# Reading a minibinder's interface with a PadR regulator, one side chain at a time

Our target was a PadR N-terminal domain-containing transcription regulator from Actinomycetes: MYRMVPTSDIVLTQLRKGVVEYCVLACLRSGPAYGLELAERLGSDSSLLTSEGTLYPLLSRVRQQGWVTTTQVPSAVGPPRRYYEITDEGRAALETFLATWSRFTTDVRTTLES

Our starting point was this 75-residue minibinder: NKEFVKYLLIESPDEKTYLEAEAVWNKKKKTLKLRVVWAHGGKNGYSKFIIKAKSKKEAEKLSKKFMKESLKLIQ

Predicted complex (target, then binder):
């Protein structure tokens, strides 16, 4: 069915592109975390993820880019947890993103409010 | 006072199958938080339940059932 006005879900899908990976890095800035922990931080009441289940492809992608590494941390109640930890390369990527984002969002807001 | 009761992590070598599930009992509140995130066969999902568990023994029983049900998501 054709629609003249996009839904907010469609717009959010467009806005998330290229941003959410850096939100994952930001969560890891303060220390390592495992997948369910990241899902909780980024999920449910946030506009950042369509579903917490989409987090795993994101984590795989940032790991393949070299922005995070994984470690196995022993657990009393089962197999070791897989913790993600931001690398120096990931920190550099995040810093570049933050500086760029600050200027970009200012320019967007100025234009939208003119 | 939270206690991790059970944890499960499954990941295929080709990175196309993933399941992470956790059960955490809150001794003070007498609640068991059950979470699973998964991806398999081009589908994915996430579920969270908060249910009553009066003791660690009851929490362990309920957690075992939850893990069995979670494993079916990737079969």
């Amino acid at each position: 069915m054709y629609r003249m006005v996009p839904t907010s879900d469609i717009v959010l899908t467009q806005l998330r592109k290229g941003v959410v990976e850096y939100c994952v890095l930001a969560c890891l800035r303060s220390g390592p975390a495992y997948g369910l922990e990241l899902a909780e931080r980024l999920g449910s009441d946030s506009s950042l993820l369509t579903s917490e289940g989409t987090l795993y492809p994101l984590l795989s992608r940032v790991r393949q880019q070299g922005w995070v590494t994984t470690t196995q941390v022993p657990s009393a109640v089962g197999p070791p947890r897989r913790y993600y930890e931001i690398t120096d390369e990931g920190r550099a990527a995040l810093e570049t993103f933050l500086a760029t984002w600050s200027r970009f969002t200012t320019d967007v807001r100025t234009t939208l409010e003119s | 006072n939270k206690e991790f009761v059970k944890y499960l992590l499954i990941e295929s070598p080709d990175e196309k199958t993933y399941l992470e599930a956790e059960a955490v009992w809150n001794k003070k509140k007498k609640t068991l938080k059950l979470r699973v995130v998964w991806a398999h066969g081009g589908k994915n999902g996430y579920s969270k339940f908060i249910i009553k568990a009066k003791s660690k023994k009851e929490a362990e029983k309920l957690s075992k059932k939850f893990m069995k049900e979670s494993l079916k998501l990737i079969q």

Picture the site first. The target offered one helical stretch around Gly35, Leu36 and Glu40, with Tyr34 just before it, and another carrying Leu55, Tyr56, Ser60 and Arg63. Alongside, a loop through Val77 and Pro79 led into a strand bearing Arg81 and Arg82. The binder faced this surface with four strands and a loop.

Every verdict on binding here came from assessing the interface in a predicted structure, so structures and outcomes alike were computed, not measured.

## Round 1: E20K

We begin on the binder's second strand, where Glu20 lay against the target's Gly35 and Leu36 and hydrogen-bonded to their backbone. The E20K variant, the prediction said, should bind far less tightly than the starting design. No reliable pose emerged. Backbone NH groups near the start of a helix welcome a carboxylate, and lysine probably failed because it reversed the charge and could not accept those bonds.

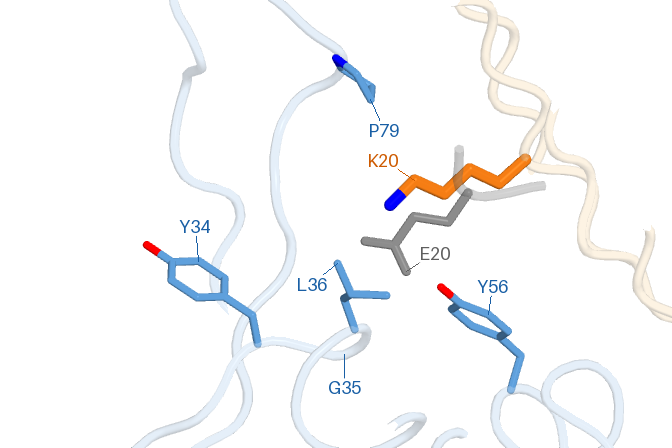
E20K near Tyr34, Gly35 and Leu36, with the old side chain in gray, the new one in orange and these and other target residues in blue. In every panel, a dashed line is a polar contact in that particular model; the text goes by what most predictions agree on, which may be fewer bonds.

## Round 2: E15T

Glu15, in a binder loop, hydrogen-bonded to the target's Ser60 and formed a salt bridge with Arg63. With E15T introduced, binding was predicted to stay about the same. Threonine found no lasting partner, while binder Val5 picked up target Val77. Those polar links were apparently dispensable, perhaps because water competed for them, but the starting design stayed.

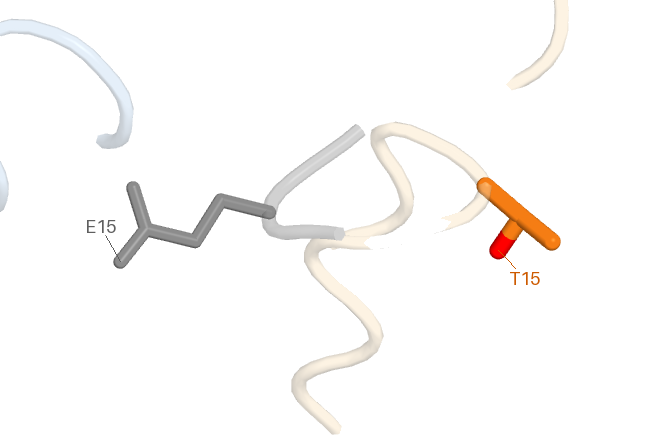
E15T, with the old binder laid onto the new pose and no target residue near enough to draw.

## Round 3: L8E

Leu8, on the binder's first strand, had no consistent contact with the target. What L8E produced was tighter predicted binding, and the change was carried forward. Glutamate only grazed target Pro79, and elsewhere binder Asn44 gained a hydrogen bond to target Ser51. Extra negative charge may have suited the target's Arg81 and Arg82, although no new salt bridge appeared.

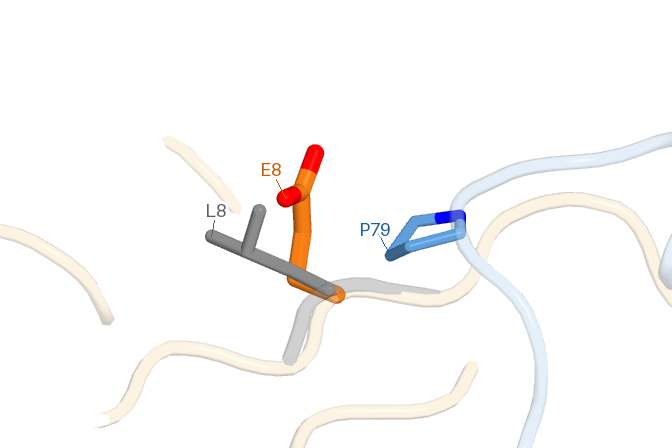
L8E beside the target's Pro79.

## Round 4: N44Q

Asn44, on the binder's fourth strand, now bonded to target Ser51 and rested on Gly53. The N44Q variant was expected to bind about as well as the running best. The longer amide lay against target Thr54 instead, and binder Tyr46 left target Glu52. This looked like an even trade, and asparagine remained.

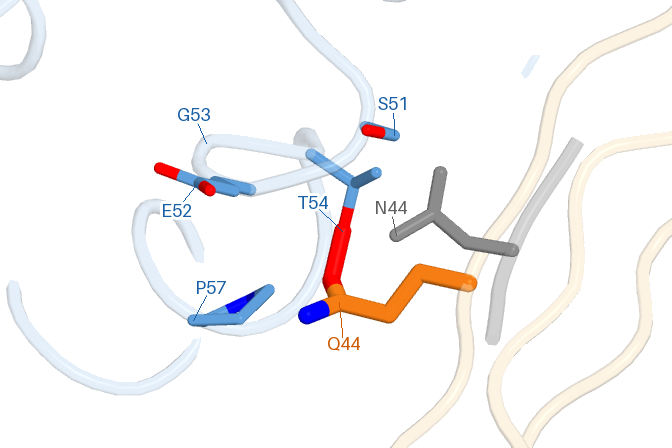
N44Q among the target's Ser51, Glu52, Gly53 and Thr54.

## Round 5: L9P

Back on the first strand, binder Leu9 brushed the target's Pro79, Pro80 and Arg82. With L9P introduced, binding was predicted to weaken sharply, and the complex could not be placed with confidence. Why would such light contacts matter? Probably the trouble lay in the backbone: proline lacks an amide hydrogen and tends to disrupt strands.

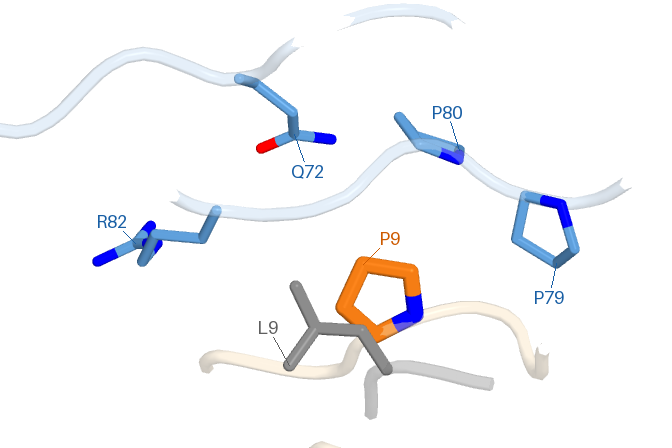
L9P near the target's Gln72, Pro79, Pro80 and Arg82.

## Round 6: A21V

Ala21, on the binder's second strand, just reached target Leu36. What A21V produced was essentially unaltered computed binding, and it was not kept. Valine touched Leu36 just as lightly, but the pose shifted. Binder Val5, Leu9 and Val37 gained packing, while Phe4 lost its own and hydrogen bonds to target Gly35 and Ser51 disappeared. Gains and losses may have cancelled.

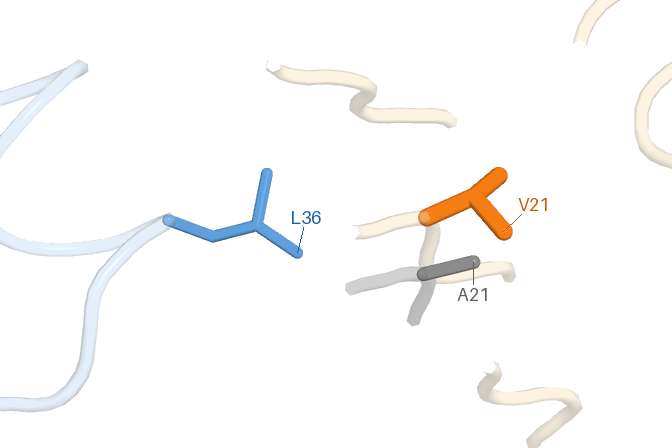
A21V beside the target's Leu36.

## Round 7: N44K

Binder Asn44 still met the target at Ser51 and Gly53. By prediction, the N44K variant should bind about as well as the running best. Lysine lay against target Gly53 and Thr54 without the Ser51 hydrogen bond. As with glutamine, that bond seemed replaceable, and the running best stood.

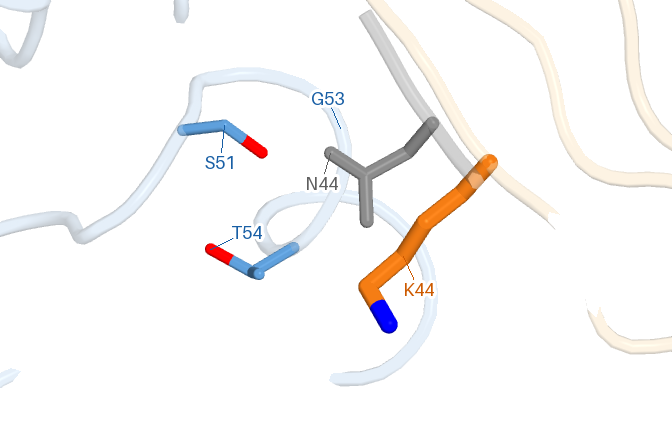
N44K with the target's Ser51, Gly53 and Thr54.

## Round 8: E11Y

Glu11, on the binder's first strand, leaned on target Tyr56, hydrogen-bonded to it and formed a salt bridge with Arg82. Once E11Y was introduced, modelled binding weakened greatly, leaving no trustworthy pose. A bulky, neutral ring presumably could not replace a carboxylate that tied the target's helix and strand to the binder at once.

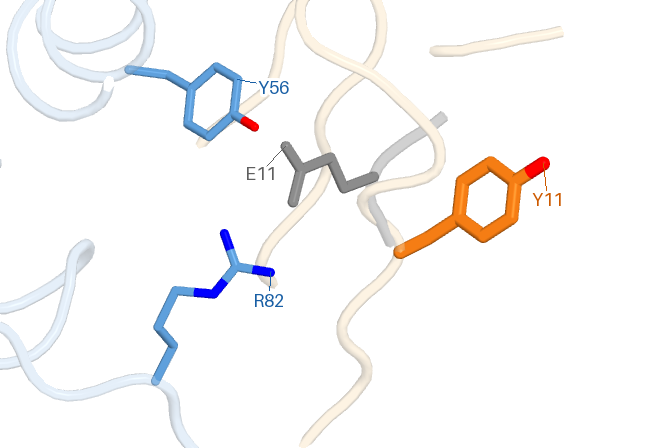
E11Y laid onto the earlier design's pose, with the target's Tyr56 and Arg82.

## Round 9: L9I

We return to binder Leu9, at the fringe of target Pro79, Pro80 and Arg82. What L9I produced was much the same predicted binding, so leucine stayed. Isoleucine sat more closely against Pro79 and Arg82. It suits strands well, which supported the idea that proline's problem had been the backbone.

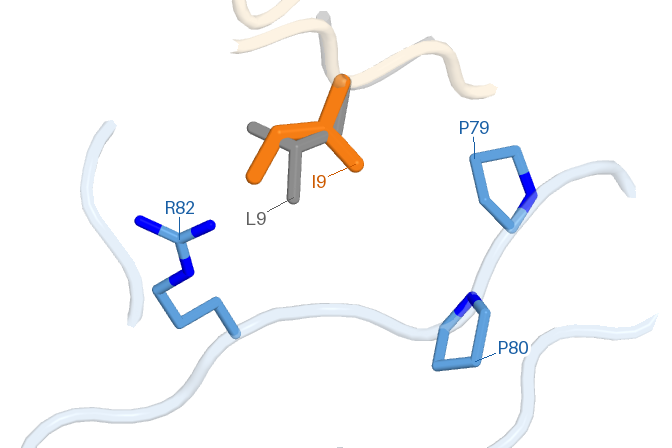
L9I near the target's Pro79, Pro80 and Arg82.

## Round 10: V37L

Val37, on the binder's third strand, rested against target Leu36 and Glu52. The V37L variant was expected to bind more tightly than the running best, and the change joined L8E. Leucine now reached target Gly35 and Leu55, and its extra length plausibly filled the space between the helices better.

The surroundings adjusted too. Binder Val5 met target Val77, binder Ala39 met target Tyr56, and binder Asn44 moved its hydrogen bond from target Ser51 to the Gly53 backbone. Binder Phe4 and Tyr46 let go of target Arg81 and Glu52, respectively.

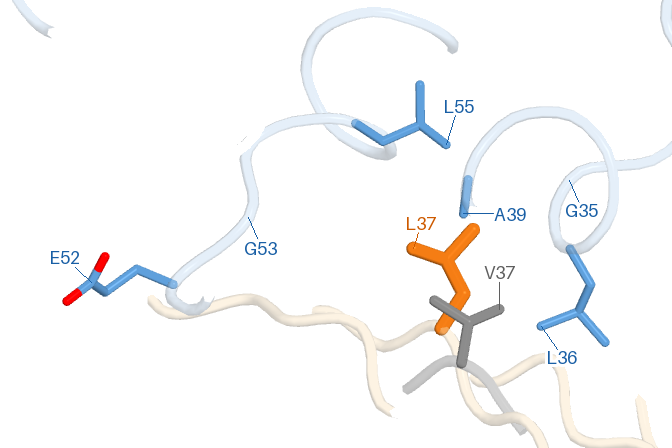
V37L among the target's Gly35, Leu36, Glu52 and Leu55.

## Round 11: F4P

Phe4, early in the binder's first strand, now had no regular target partner. With F4P introduced, binding was predicted to weaken. Proline made no stable contact either, but binder Val5 and Tyr7 lost packing along target Val77, Pro79 and Arg81. Binder Lys6 also came up against the like-charged Arg81. A distorted strand was the likely cause, and a new hydrogen bond from binder Tyr46 to target Glu40 evidently did not compensate.

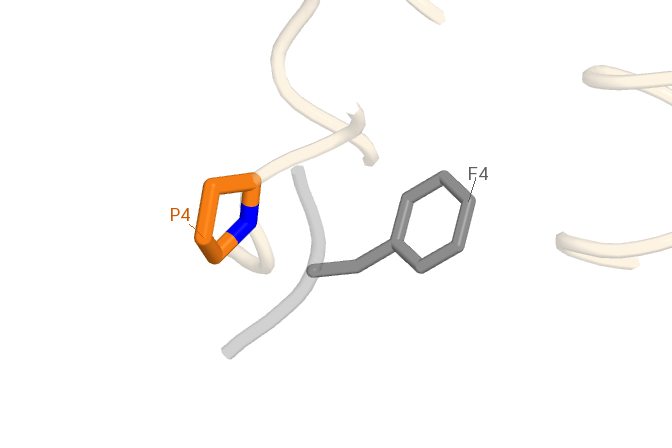
F4P, with no target residue close enough to show.

## Round 12: E20D

Binder Glu20 still held the backbone of target Gly35 and Leu36. What E20D produced was weaker computed binding. Aspartate touched Leu36 but made none of those hydrogen bonds, and among other rearrangements binder Glu22 lost its bond to target Tyr34. The charge was unchanged, so the missing methylene probably left the carboxylate short of its partners.

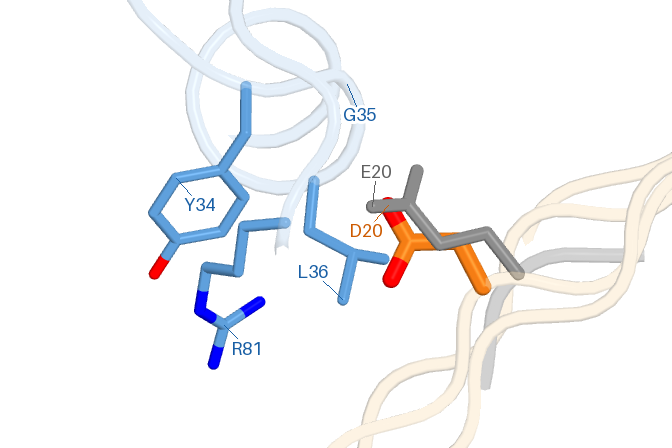
E20D with the target's Tyr34, Gly35, Leu36 and Arg81.

## Round 13: E20I

The same binder glutamate, bonded to target Gly35 and Leu36, next became isoleucine. The E20I variant was predicted to bind far less tightly than the running best. Isoleucine nestled against target Leu36 and Tyr56, while binder Leu37 lost target Leu55. Hydrophobic contact seemed a poor substitute for satisfying the backbone NH groups.

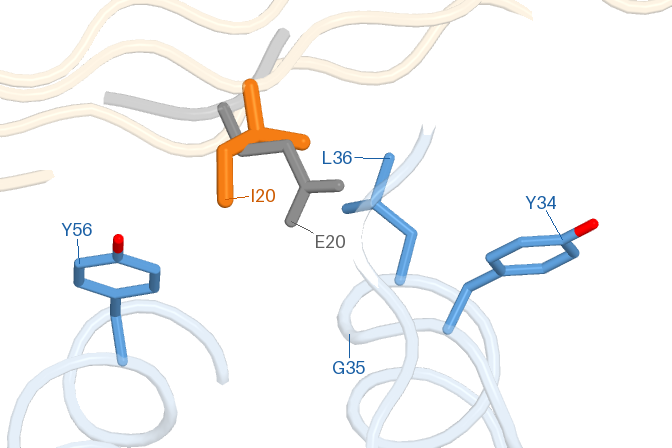
E20I with the target's Tyr34, Gly35, Leu36 and Tyr56.

## Round 14: F49K

Phe49, on the binder's fourth strand, made no sustained contact with the target. With F49K introduced, predicted binding stayed about level, and the change was dropped. Lysine also stayed clear, which probably explained the indifference. Small losses elsewhere, including a hydrogen bond from binder Glu15 to target Gln64, had little apparent cost.

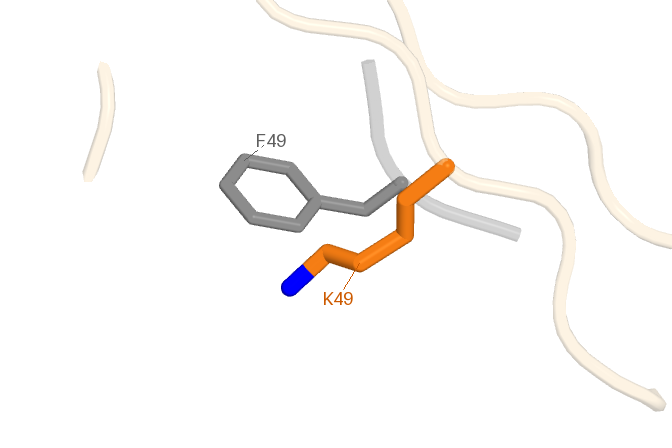
F49K, with no target residue within drawing range.

## Round 15: A21V

Binder Ala21 still skimmed target Leu36, this time in the L8E+V37L background. What A21V produced was again little difference in modelled binding, and alanine stayed. Valine's contact remained marginal, though binder Arg35 gained a hydrogen bond to the Leu36 backbone. Added bulk here seemed to offer the target little.

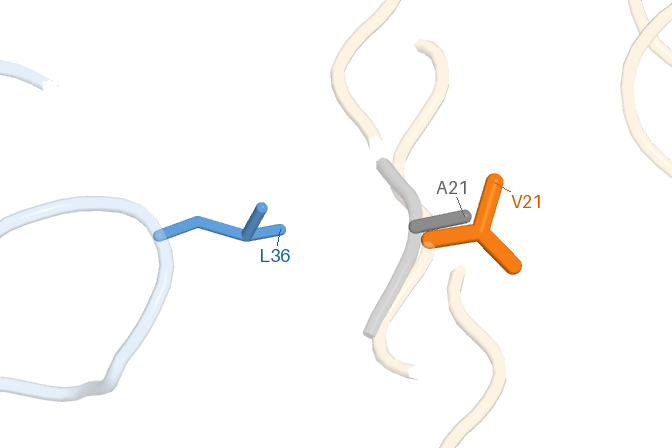
A21V next to the target's Leu36.

## Round 16: K48H

Lys48, on the binder's fourth strand, lay against target Glu40 in a salt bridge. The K48H variant was expected to roughly match the running best in binding, and did not replace it. Histidine scarcely reached Glu40. The binder's Lys33 and Arg35, which also paired with that glutamate, may have made this bridge redundant.

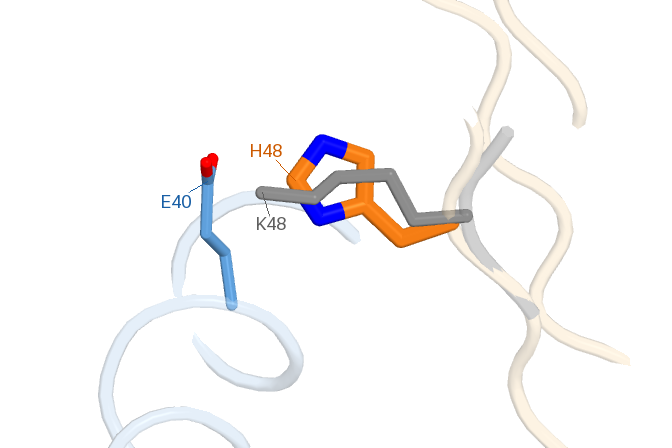
K48H beside the target's Glu40.

## Round 17: V5L

Val5, on the binder's first strand, sat against Val77 in the target's loop. With V5L introduced, binding was predicted to improve, and the change was kept. Curiously, leucine touched Val77 only faintly. Binder Phe4 regained target Arg81, binder Arg35 bonded to the backbone of target Leu36, and binder Glu20 lost its packing against target Gly35. The benefit may have been indirect, since leucine's own contacts did not explain it.

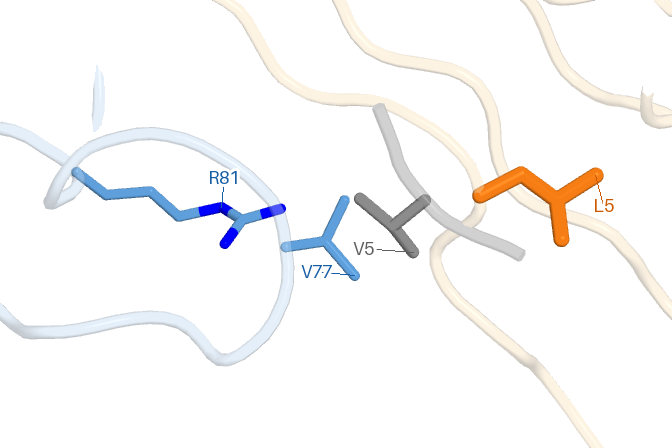
V5L with the target's Val77 and Arg81.

## Round 18: L9M

Binder Leu9 lay loosely beside target Gln72, Pro79, Pro80 and Arg82. What L9M produced was no clear difference in predicted binding, so leucine remained. Methionine settled against Arg82. Like isoleucine, it suggested that this position accepted various hydrophobic residues compatible with a strand.

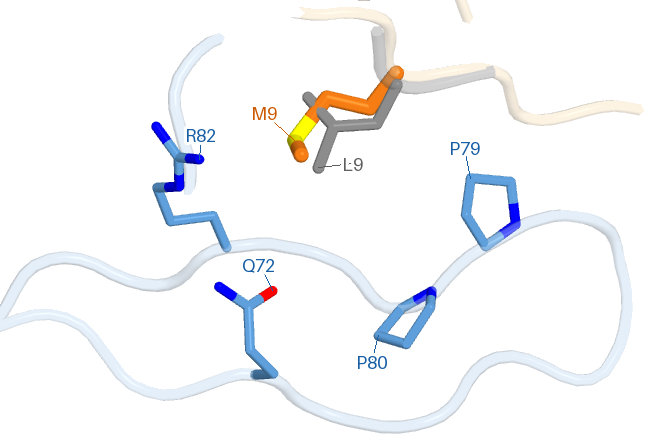
L9M near the target's Gln72, Pro79, Pro80 and Arg82.

## Round 19: G45N

Gly45, on the binder's fourth strand, made glancing contact with target Ser51, Glu52 and Gly53. The G45N variant was predicted to bind about as well as the running best, which stood. Asparagine brushed target Ser51 and Thr54, and binder Tyr7 gained a backbone hydrogen bond with target Val77. There was apparently room for a side chain, but little for it to grip.

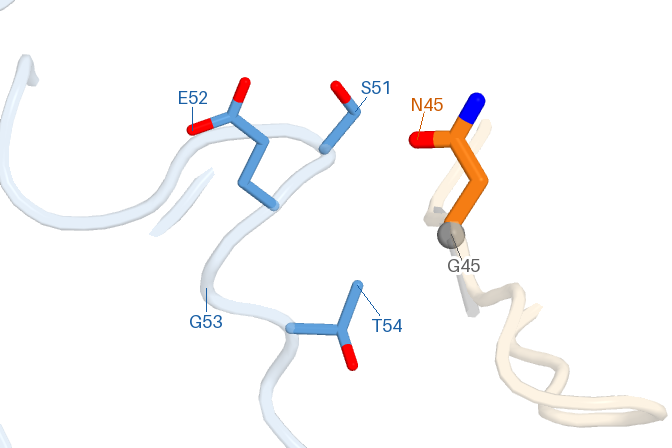
G45N with the target's Ser51, Glu52, Gly53 and Thr54.

## V5L+L8E+V37L

The best design overall carried V5L+L8E+V37L: NKEFLKYELIESPDEKTYLEAEAVWNKKKKTLKLRVLWAHGGKNGYSKFIIKAKSKKEAEKLSKKFMKESLKLIQ

It was predicted to bind far more tightly than the start, with a confidently modelled interface.

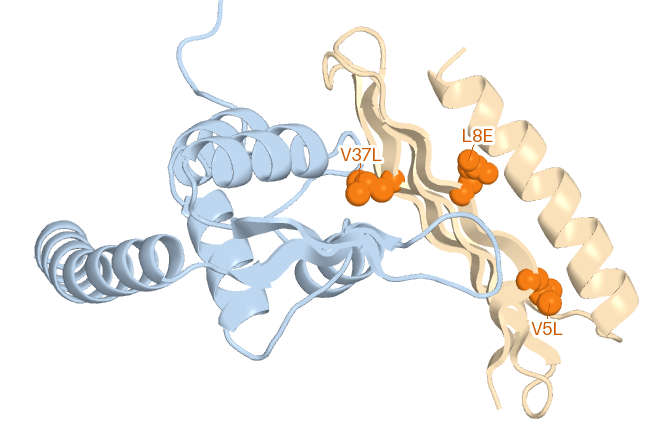
The final complex, with the target in pale blue, the binder in pale orange and the side chains of V5L+L8E+V37L as orange spheres.

So what did this target want? Above all, the predictions favored well-placed glutamates on the binder: Glu20 reaching the backbone of target Gly35 and Leu36, and Glu11 spanning target Tyr56 and Arg82. They preferred leucine to valine at binder position 37, against target Gly35 and Leu55. They also favored binder Glu8 and Leu5, for less certain reasons.

Around that center, binder Tyr7, Tyr18 and Tyr46 supplied aromatic packing, binder Glu22 engaged target Tyr34 and Arg81, and binder Lys33 and Arg35 paired with target Glu40. None of these was varied, so their individual worth remained untested. Binder positions 9, 15, 21, 44, 45, 48 and 49 each tolerated at least one substitution.

The predictions argued against shortening binder Glu20, removing or reversing its charge, putting tyrosine at position 11, and placing proline in the first strand, even where the original side chain hardly met the target.